# Sequential edits to a minibinder against a CS domain-containing protein

The target was a CS domain-containing protein from Methanobacteriaceae, possibly one domain of a longer chain.

Target sequence: MKLTYIPSAYITHTGKIYEITVEVPGVKKSDIHLEMTEHGFCLNAEGEKFKYSGCWSLAHRVKPETASAGFSDGLLRITVELAEGVKGLEVPVD

Starting binder sequence: SVPDVSFEEIEEYVQEVLELMLGRSTLLKMELEPVEEDIGNVLATFRHEGRIETAPFQLDVNQ

This is the structural model for those sequences.
């Protein structure tokens, strides 16, 4: 028997960069396989007794070649640049 | 077809995995929904650090 868990992912962005945190405790850095596309990312991490697997869509298109990832204390931290920046406008409060 | 795996065997395995993933935890309830012949969805309800939480898993009985 093998259990697969879909890990919790926390996804936010500025006008230029996605910042993504994925909780994957109980595996080693070397077990982690991360793939980024223009539209999302997939994560697979296989430990001895169980594995993580999941894919997430991003609301904004990204430049996968700019992706960077680090793993520490069971947290996988990913950054990636948006293909086109998002610009907001200030709304006056009356 | 594969004989039915006992619910109790799955509970013991889920409890072991929860401890490996999160440290000290106690399985309170498990719900199993078959998807395919050897594949099921498991929803575990457990206590961890004084809180009641849930975790979804996919179970493959042939791995």
């Amino acid at each position: 028997m093998k259990l697969t868990y879909i890990p919790s992912a926390y996804i936010t962005h500025t006008g230029k960069i996605y910042e993504i945190t994925v909780e994957v405790p109980g595996v080693k850095k070397s077990d982690i396989h991360l793939e980024m596309t223009e539209h999302g990312f997939c994560l697979n991490a296989e430990g001895e007794k169980f594995k993580y697997s999941g894919c997430w869509s991003l609301a904004h298109r990204v430049k996968p070649e700019t992706a960077s990832a680090g793993f520490s204390d069971g947290l996988l931290r990913i950054t990636v640049e948006l293909a086109e920046g998002v610009k907001g406008l200030e709304v006056p409060v009356d | 077809s594969v004989p039915d795996v006992s619910f109790e065997e799955i509970e013991e395995y889920v409890q072991e995995v929860l401890e490996l993933m999160l440290g000290r935890s106690t399985l309170l309830k498990m719900e199993l929904e078959p998807v395919e012949e050897d594949i099921g969805n498991v929803l575990a309800t457990f206590r961890h650090e004084g809180r009641i939480e849930t975790a979804p898993f996919q179970l493959d009985v042939n791995q």

Structures and outcomes alike were computed from models of the interface; nothing was measured by experiment.

## L20Q

The first design replaced L20, on the binder's helix 1, with glutamine. It was predicted to bind more weakly than the starting design, which remained the current lead. L20 had packed against K49 and F50 in a loop of the target. With Q20, the model gave no trustworthy placement of the binder, so the new contacts are unknown. A likely reason is that glutamine, though similar in length to leucine, is polar and a poorer partner for the aromatic ring of F50.

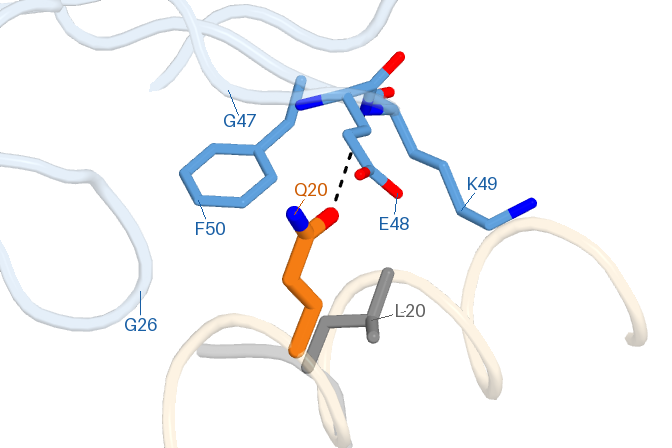
Close-up of L20Q, with the old side chain in gray, the new one in orange and the target's residues, including K49 and F50, in blue. Throughout, dashed lines are the polar contacts of just the one model drawn; the text goes by what most predictions agree on, which may be fewer bonds.

## E16A and V61M

This design carried two edits, E16A on helix 1 and V61M in a loop near the binder's C-terminus. It ranked lower than the current lead, and neither edit was kept. E16 had formed a salt bridge with the target's K49, while V61 had made only slight contact with M1. The variant's pose was too uncertain to read. Alanine has no charge to offer a lysine, so loss of the salt bridge may have contributed, but the pair was never separated and the share due to V61M is unknown.

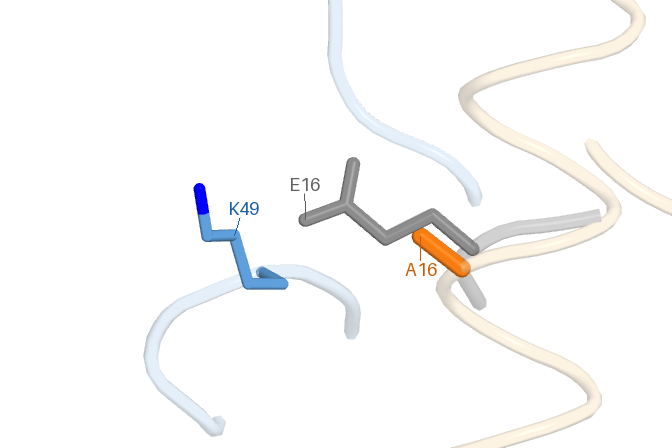
Close-up of E16A, laid onto the earlier design's pose, with the target's K49.

## Q58R

Here Q58, on the binder's strand 3, became arginine. The design was predicted to bind better than the starting design and became the current lead, so R58 was carried forward. Residue 58 paired with the target's T4 through a hydrogen bond between the two backbones, and that bond was present both before and after the edit. No new contact from the arginine side chain was seen. The gain therefore belongs to this single edit, but the contacts do not explain it.

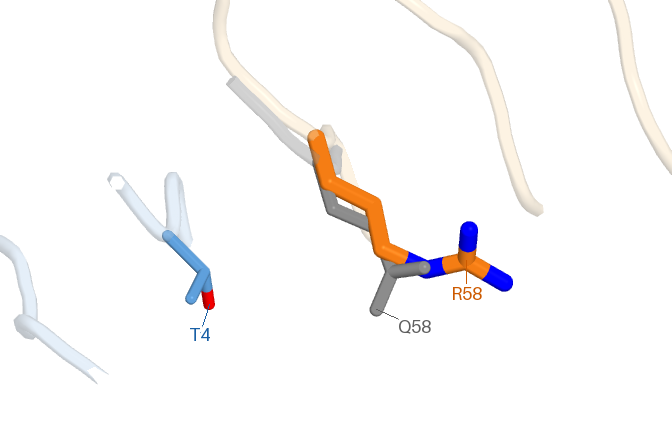
Close-up of Q58R, with the target's T4.

## F57L

In this design F57, the neighbor of R58 on strand 3, was changed to leucine. The single edit was predicted to impair binding severely, and F57 was retained. The phenylalanine had packed against L3 and Y5 on the target's edge strand. No reliable pose emerged with L57. Leucine is also greasy, so the loss probably reflects its smaller size and missing aromatic ring rather than any change in polarity.

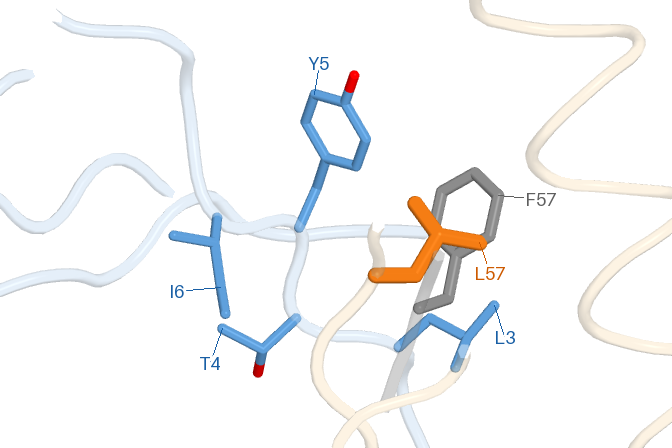
Close-up of F57L, with the target's L3 and Y5 among the residues drawn.

## I10R and D60N

The next design combined I10R on helix 1 with D60N on strand 3. It was expected to be a far weaker binder than the current lead, and both edits were dropped. I10 had made marginal contact with the target's M1, and D60 had paired with K2, backbone to backbone. The modelled complex was not reliable enough to show what replaced these contacts. One plausible cost is the placing of a charged arginine beside the nonpolar M1, although the design cannot show which edit did the damage.

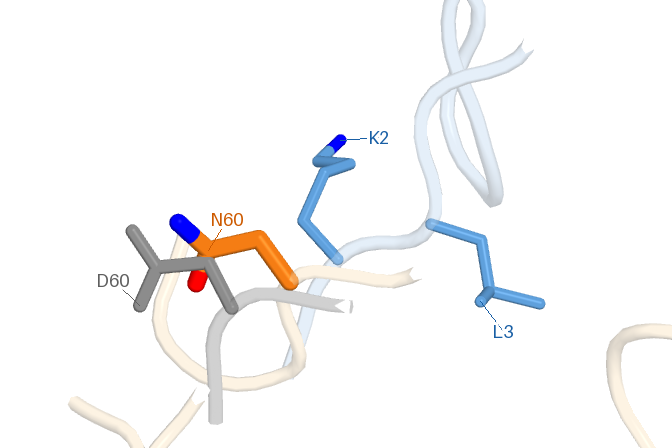
Close-up of D60N, laid onto the earlier design's pose, with the target's K2 and L3.

## V17I and F57V

Two nonpolar residues were exchanged for other nonpolar ones: V17I on helix 1 and F57V on strand 3. The design ranked far lower than the current lead, which stayed unchanged. V17 had packed against the target's L3 and F50, and F57 against L3 and Y5. The new arrangement could not be placed with confidence. Since F57L alone had already been predicted to be very harmful, the still smaller valine at 57 is a likely contributor. The effect of V17I cannot be read from this pair.

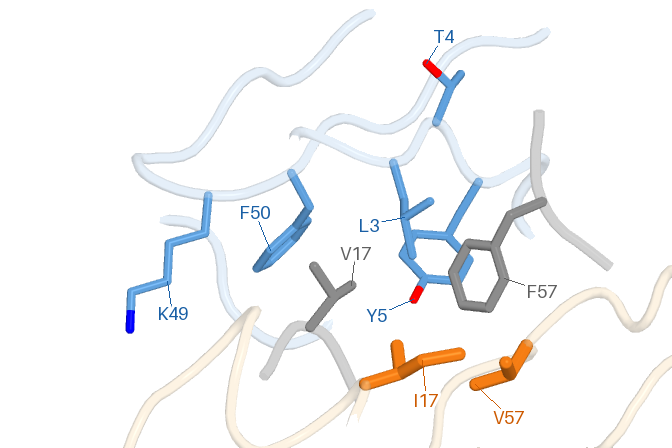
Close-up of V17I and F57V, with the target's L3, Y5 and F50 among the residues drawn.

## M21L and D60S

This design joined M21L, on helix 1, to D60S, on strand 3. It was predicted to bind far more weakly, and the current lead was kept. M21 had packed against three aromatic residues of the target, Y5, F50 and Y52, while D60 had held its backbone pairing with K2. Again, the variant's pose was not dependable. Leucine is nonpolar like methionine but shorter and branched, so it may fill the space among those rings less well. D60S could equally have been responsible.

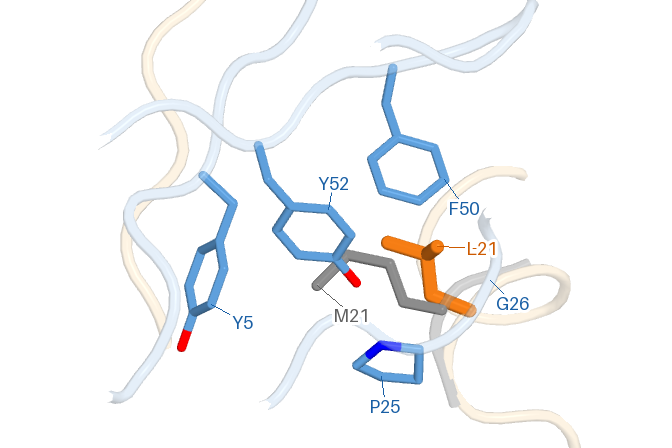
Close-up of M21L, laid onto the earlier design's pose, with the target's Y5, F50 and Y52 among the residues drawn.

## Y13E, P56L, L59A and V61A

Four edits came together here: Y13E on helix 1, P56L and L59A on strand 3, and V61A in the loop that follows. The design was predicted to be a far worse binder, and none of them was kept. Y13 had been the busiest residue on the helix. Its side chain hydrogen-bonded to the backbone of M1, L3 and K49, and it also packed against M1, K2 and L3. P56 had packed on Y5, L59 on M1 and L3, and V61 only lightly on M1. The model offered no clear replacement for these contacts. Glutamate lacks tyrosine's aromatic ring, and alanine is much smaller than leucine, so both changes probably cost packing, in proportions that cannot be separated.

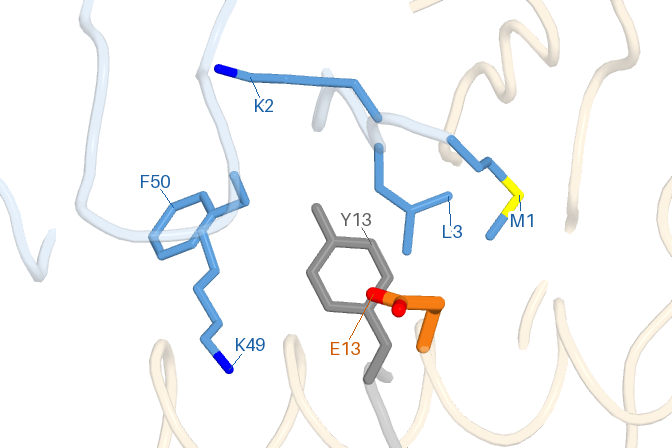
Close-up of Y13E, with the target's M1, K2, L3, K49 and F50.

## E9T, E12D, S25V and A55M

This design also carried four edits: E9T and E12D on helix 1, S25V in a loop, and A55M on strand 3. It was predicted to bind far more tightly than the current lead and replaced it, so all four edits were carried forward. The clearest local change was at residue 55, where alanine had only grazed the target's Y5 and methionine packed against it. Residue 9 stayed at the margin of M1, and residues 12 and 25 had no steady contact before or after. Elsewhere, V61 began to pack on M1 while V5 ceased to. A longer nonpolar side chain beside Y5 is a reasonable partial explanation, but the four edits were not tested apart.

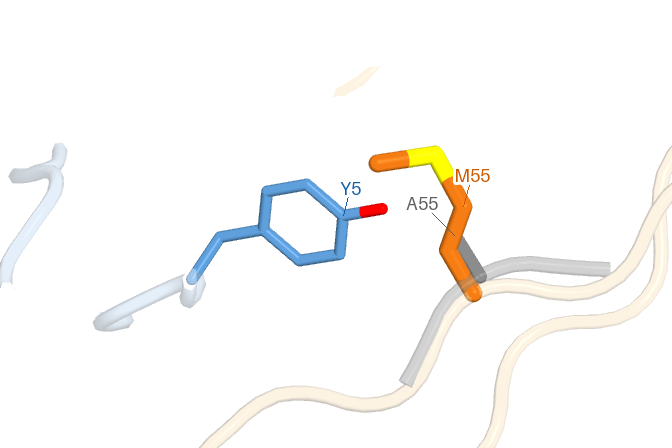
Close-up of A55M, with the target's Y5.

## V17T, L59V, D60E and Q63M

The edits in this design were V17T on helix 1, L59V and D60E on strand 3, and Q63M at the C-terminal end. It was expected to bind far more weakly than the current lead, and all four were discarded. In that lead V17 packed on L3, K49 and F50, and L59 on M1 and L3. D60 paired with K2 and Q63 with M1, both backbone to backbone, and Q63 also packed on K2. No convincing pose was obtained for the variant. Threonine is close to valine in size but more polar, which may have weakened the contact with L3 and F50; the other three edits leave that uncertain.

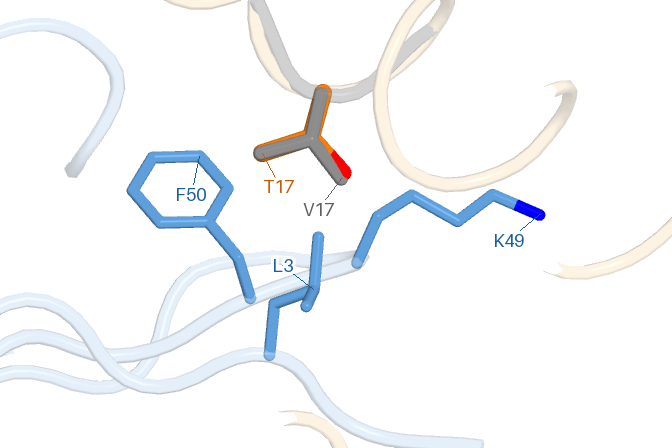
Close-up of V17T, laid onto the earlier design's pose, with the target's L3, K49 and F50.

## V14K, E16Q, R58G and D60E

Next came V14K and E16Q on helix 1 with R58G and D60E on strand 3. The combination was predicted to impair binding greatly, and the current lead stood. V14 had packed on L3, and E16 had both packed on K49 and formed a salt bridge with it. R58 and D60 had supplied backbone hydrogen bonds to T4 and K2. Where the edited binder would sit remained unclear. Glutamine is uncharged and cannot keep the salt bridge, while lysine brings a charge to a place where valine had met a leucine. Either could have hurt, as could the strand edits.

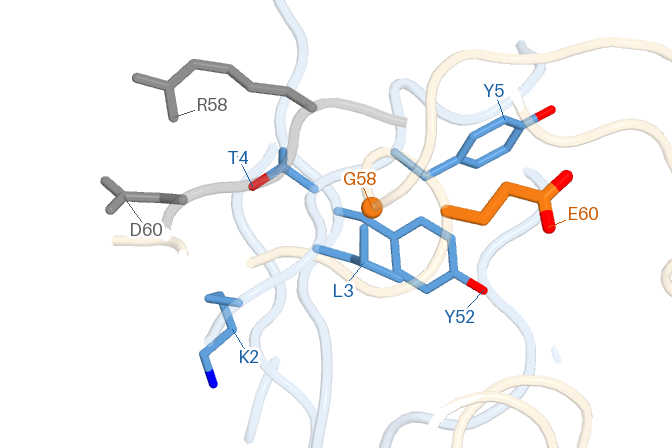
Close-up of R58G and D60E, laid onto the earlier design's pose, with the target's K2 and T4 among the residues drawn.

## T9E, V17I, L20E and M55R

This design restored glutamate at residue 9 and added V17I and L20E, all on helix 1, together with M55R on strand 3. It ranked far below the current lead, so the four residues stayed as they were. T9 had touched M1 only lightly, V17 had packed on L3, K49 and F50, L20 on K49, and M55 on Y5. The computed pose was too doubtful to interpret. Charged side chains at 20 and 55 probably replaced useful nonpolar surface, although L20E placed a negative charge near the positive K49. The separate effects are unknown.

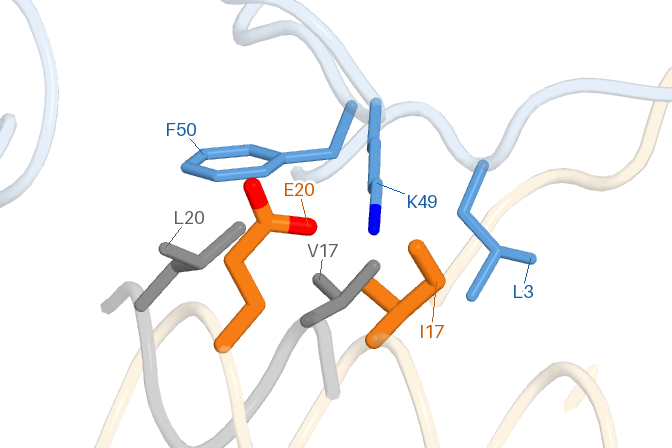
Close-up of V17I and L20E, with the target's L3, K49 and F50.

## L22Y and P56I

Two edits were made together, L22Y on helix 1 and P56I on strand 3. The design was predicted to improve binding over the current lead and took its place, with Y22 and I56 carried forward. L22 had made no steady contact with the target, whereas Y22 packed against P25 in a target loop. Residue 56 remained peripheral: proline had lightly touched T4 and Y5, and isoleucine lightly touched Y5 alone. The new contact between tyrosine's broad aromatic ring and P25 may account for some of the gain, but the pair was not split.

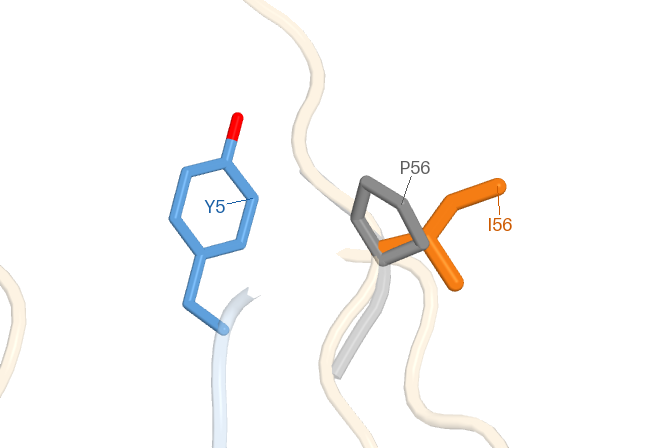
Close-up of P56I, with the target's Y5.

## F57H and R58E

The neighboring strand residues F57 and R58 became histidine and glutamate. This design was predicted to bind far worse than the current lead, and neither edit survived. F57 had packed on L3 and Y5, and R58 had kept its backbone pairing with T4. The variant could not be positioned reliably. Histidine keeps an aromatic ring but is more polar than phenylalanine, which may suit the contact with L3 poorly. The reversal of charge at 58 may also have mattered.

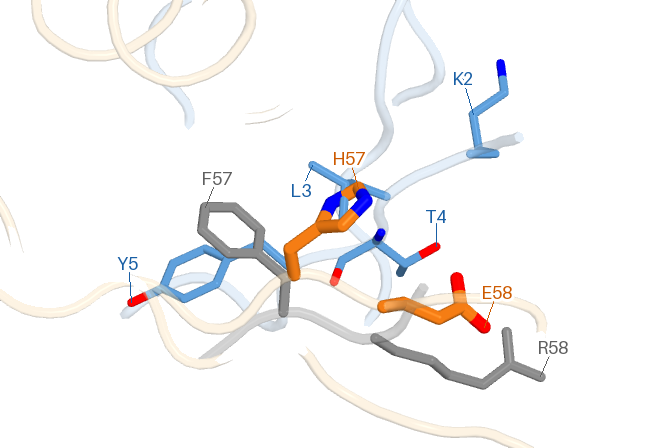
Close-up of F57H and R58E, laid onto the earlier design's pose, with the target's L3, T4 and Y5 among the residues drawn.

## M21N

M21, on helix 1, was changed to asparagine as a single edit. The design was expected to be a far weaker binder, and methionine was kept. M21 had packed against F50 and Y52 of the target. No trustworthy pose was found with N21. Asparagine is shorter and polar, so it was probably a poor substitute beside these two aromatic residues.

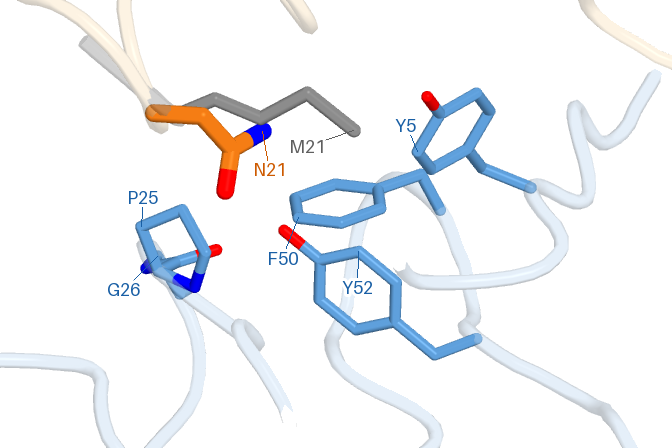
Close-up of M21N, laid onto the earlier design's pose, with the target's F50 and Y52 among the residues drawn.

## F57Y

F57 was changed once more, this time alone and to tyrosine. Binding was predicted to be far weaker than in the current lead, and F57 stayed. Unlike most rejected designs, this one could be read at the interface: Y57 still packed on L3 and Y5. Elsewhere, the side chain of Y13 gained a hydrogen bond to the backbone of K2, and Q63 no longer packed on K2. These small shifts do not explain so large a loss. Tyrosine differs from phenylalanine only by a hydroxyl group, so the added polarity may be poorly tolerated here.

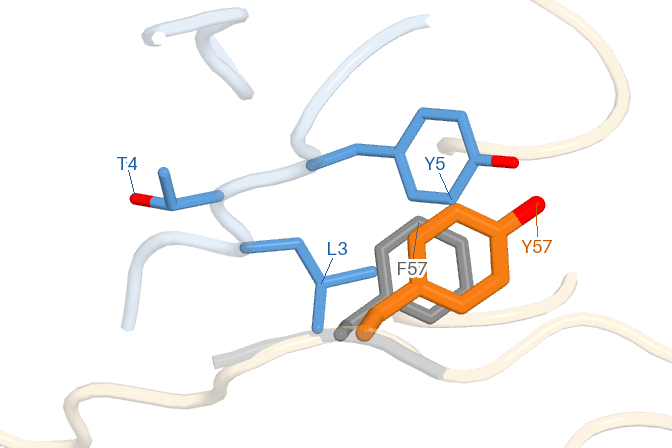
Close-up of F57Y, with the target's L3, T4 and Y5.

## The final design

The best design overall was the one that gained L22Y and P56I, on top of Q58R, E9T, E12D, S25V and A55M. It was predicted to bind far more tightly than the starting design, in a confidently modelled pose.

Final binder sequence: SVPDVSFETIEDYVQEVLELMYGRVTLLKMELEPVEEDIGNVLATFRHEGRIETMIFRLDVNQ

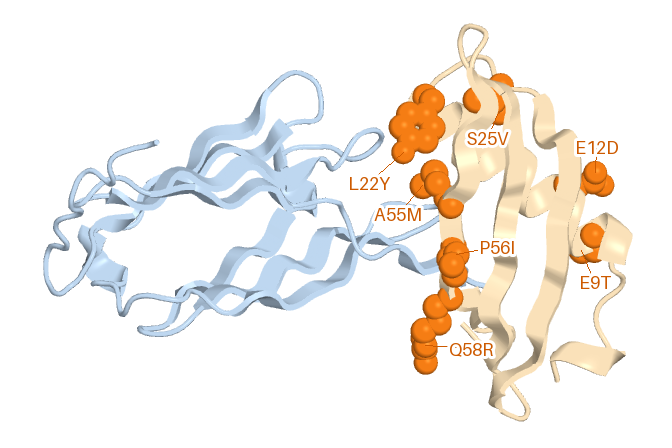
The whole final complex, with the target in pale blue, the binder in pale orange and the side chains that differ from the start shown as orange spheres.

## What this target wants from a binder

The predictions favor a binder that lays one strand along the target's M1 to Y5 and one helix across the same strand and the K49 to Y52 stretch.

On the binder's strand, F57 is the firmest requirement. Leucine and tyrosine each failed alone, and valine and histidine failed in company, so both the ring and its nonpolar character appear to matter. Position 58 favors arginine over glutamine, for reasons the contacts do not show; glycine and glutamate appeared only in losing combinations. Position 55 seems to suit a long nonpolar side chain facing Y5, though methionine arrived with three other edits. L59 and D60 are best left alone, but every edit there was tested in company.

On the helix, the predictions favor nonpolar side chains at 20 and 21, facing K49, F50 and Y52. L20Q and M21N were each harmful alone. V17 is best kept, with less certainty. Y13 offers both packing and hydrogen bonds, and E16 a salt bridge to K49; their replacements also fared badly, but never in isolation. An aromatic residue at 22 may add useful contact with P25.

What to avoid, on these predictions, is polarity at 20, 21 and 57, and probably lost charge at 16. Backbone pairing with K2 and T4 should be preserved, since it recurs in every lead.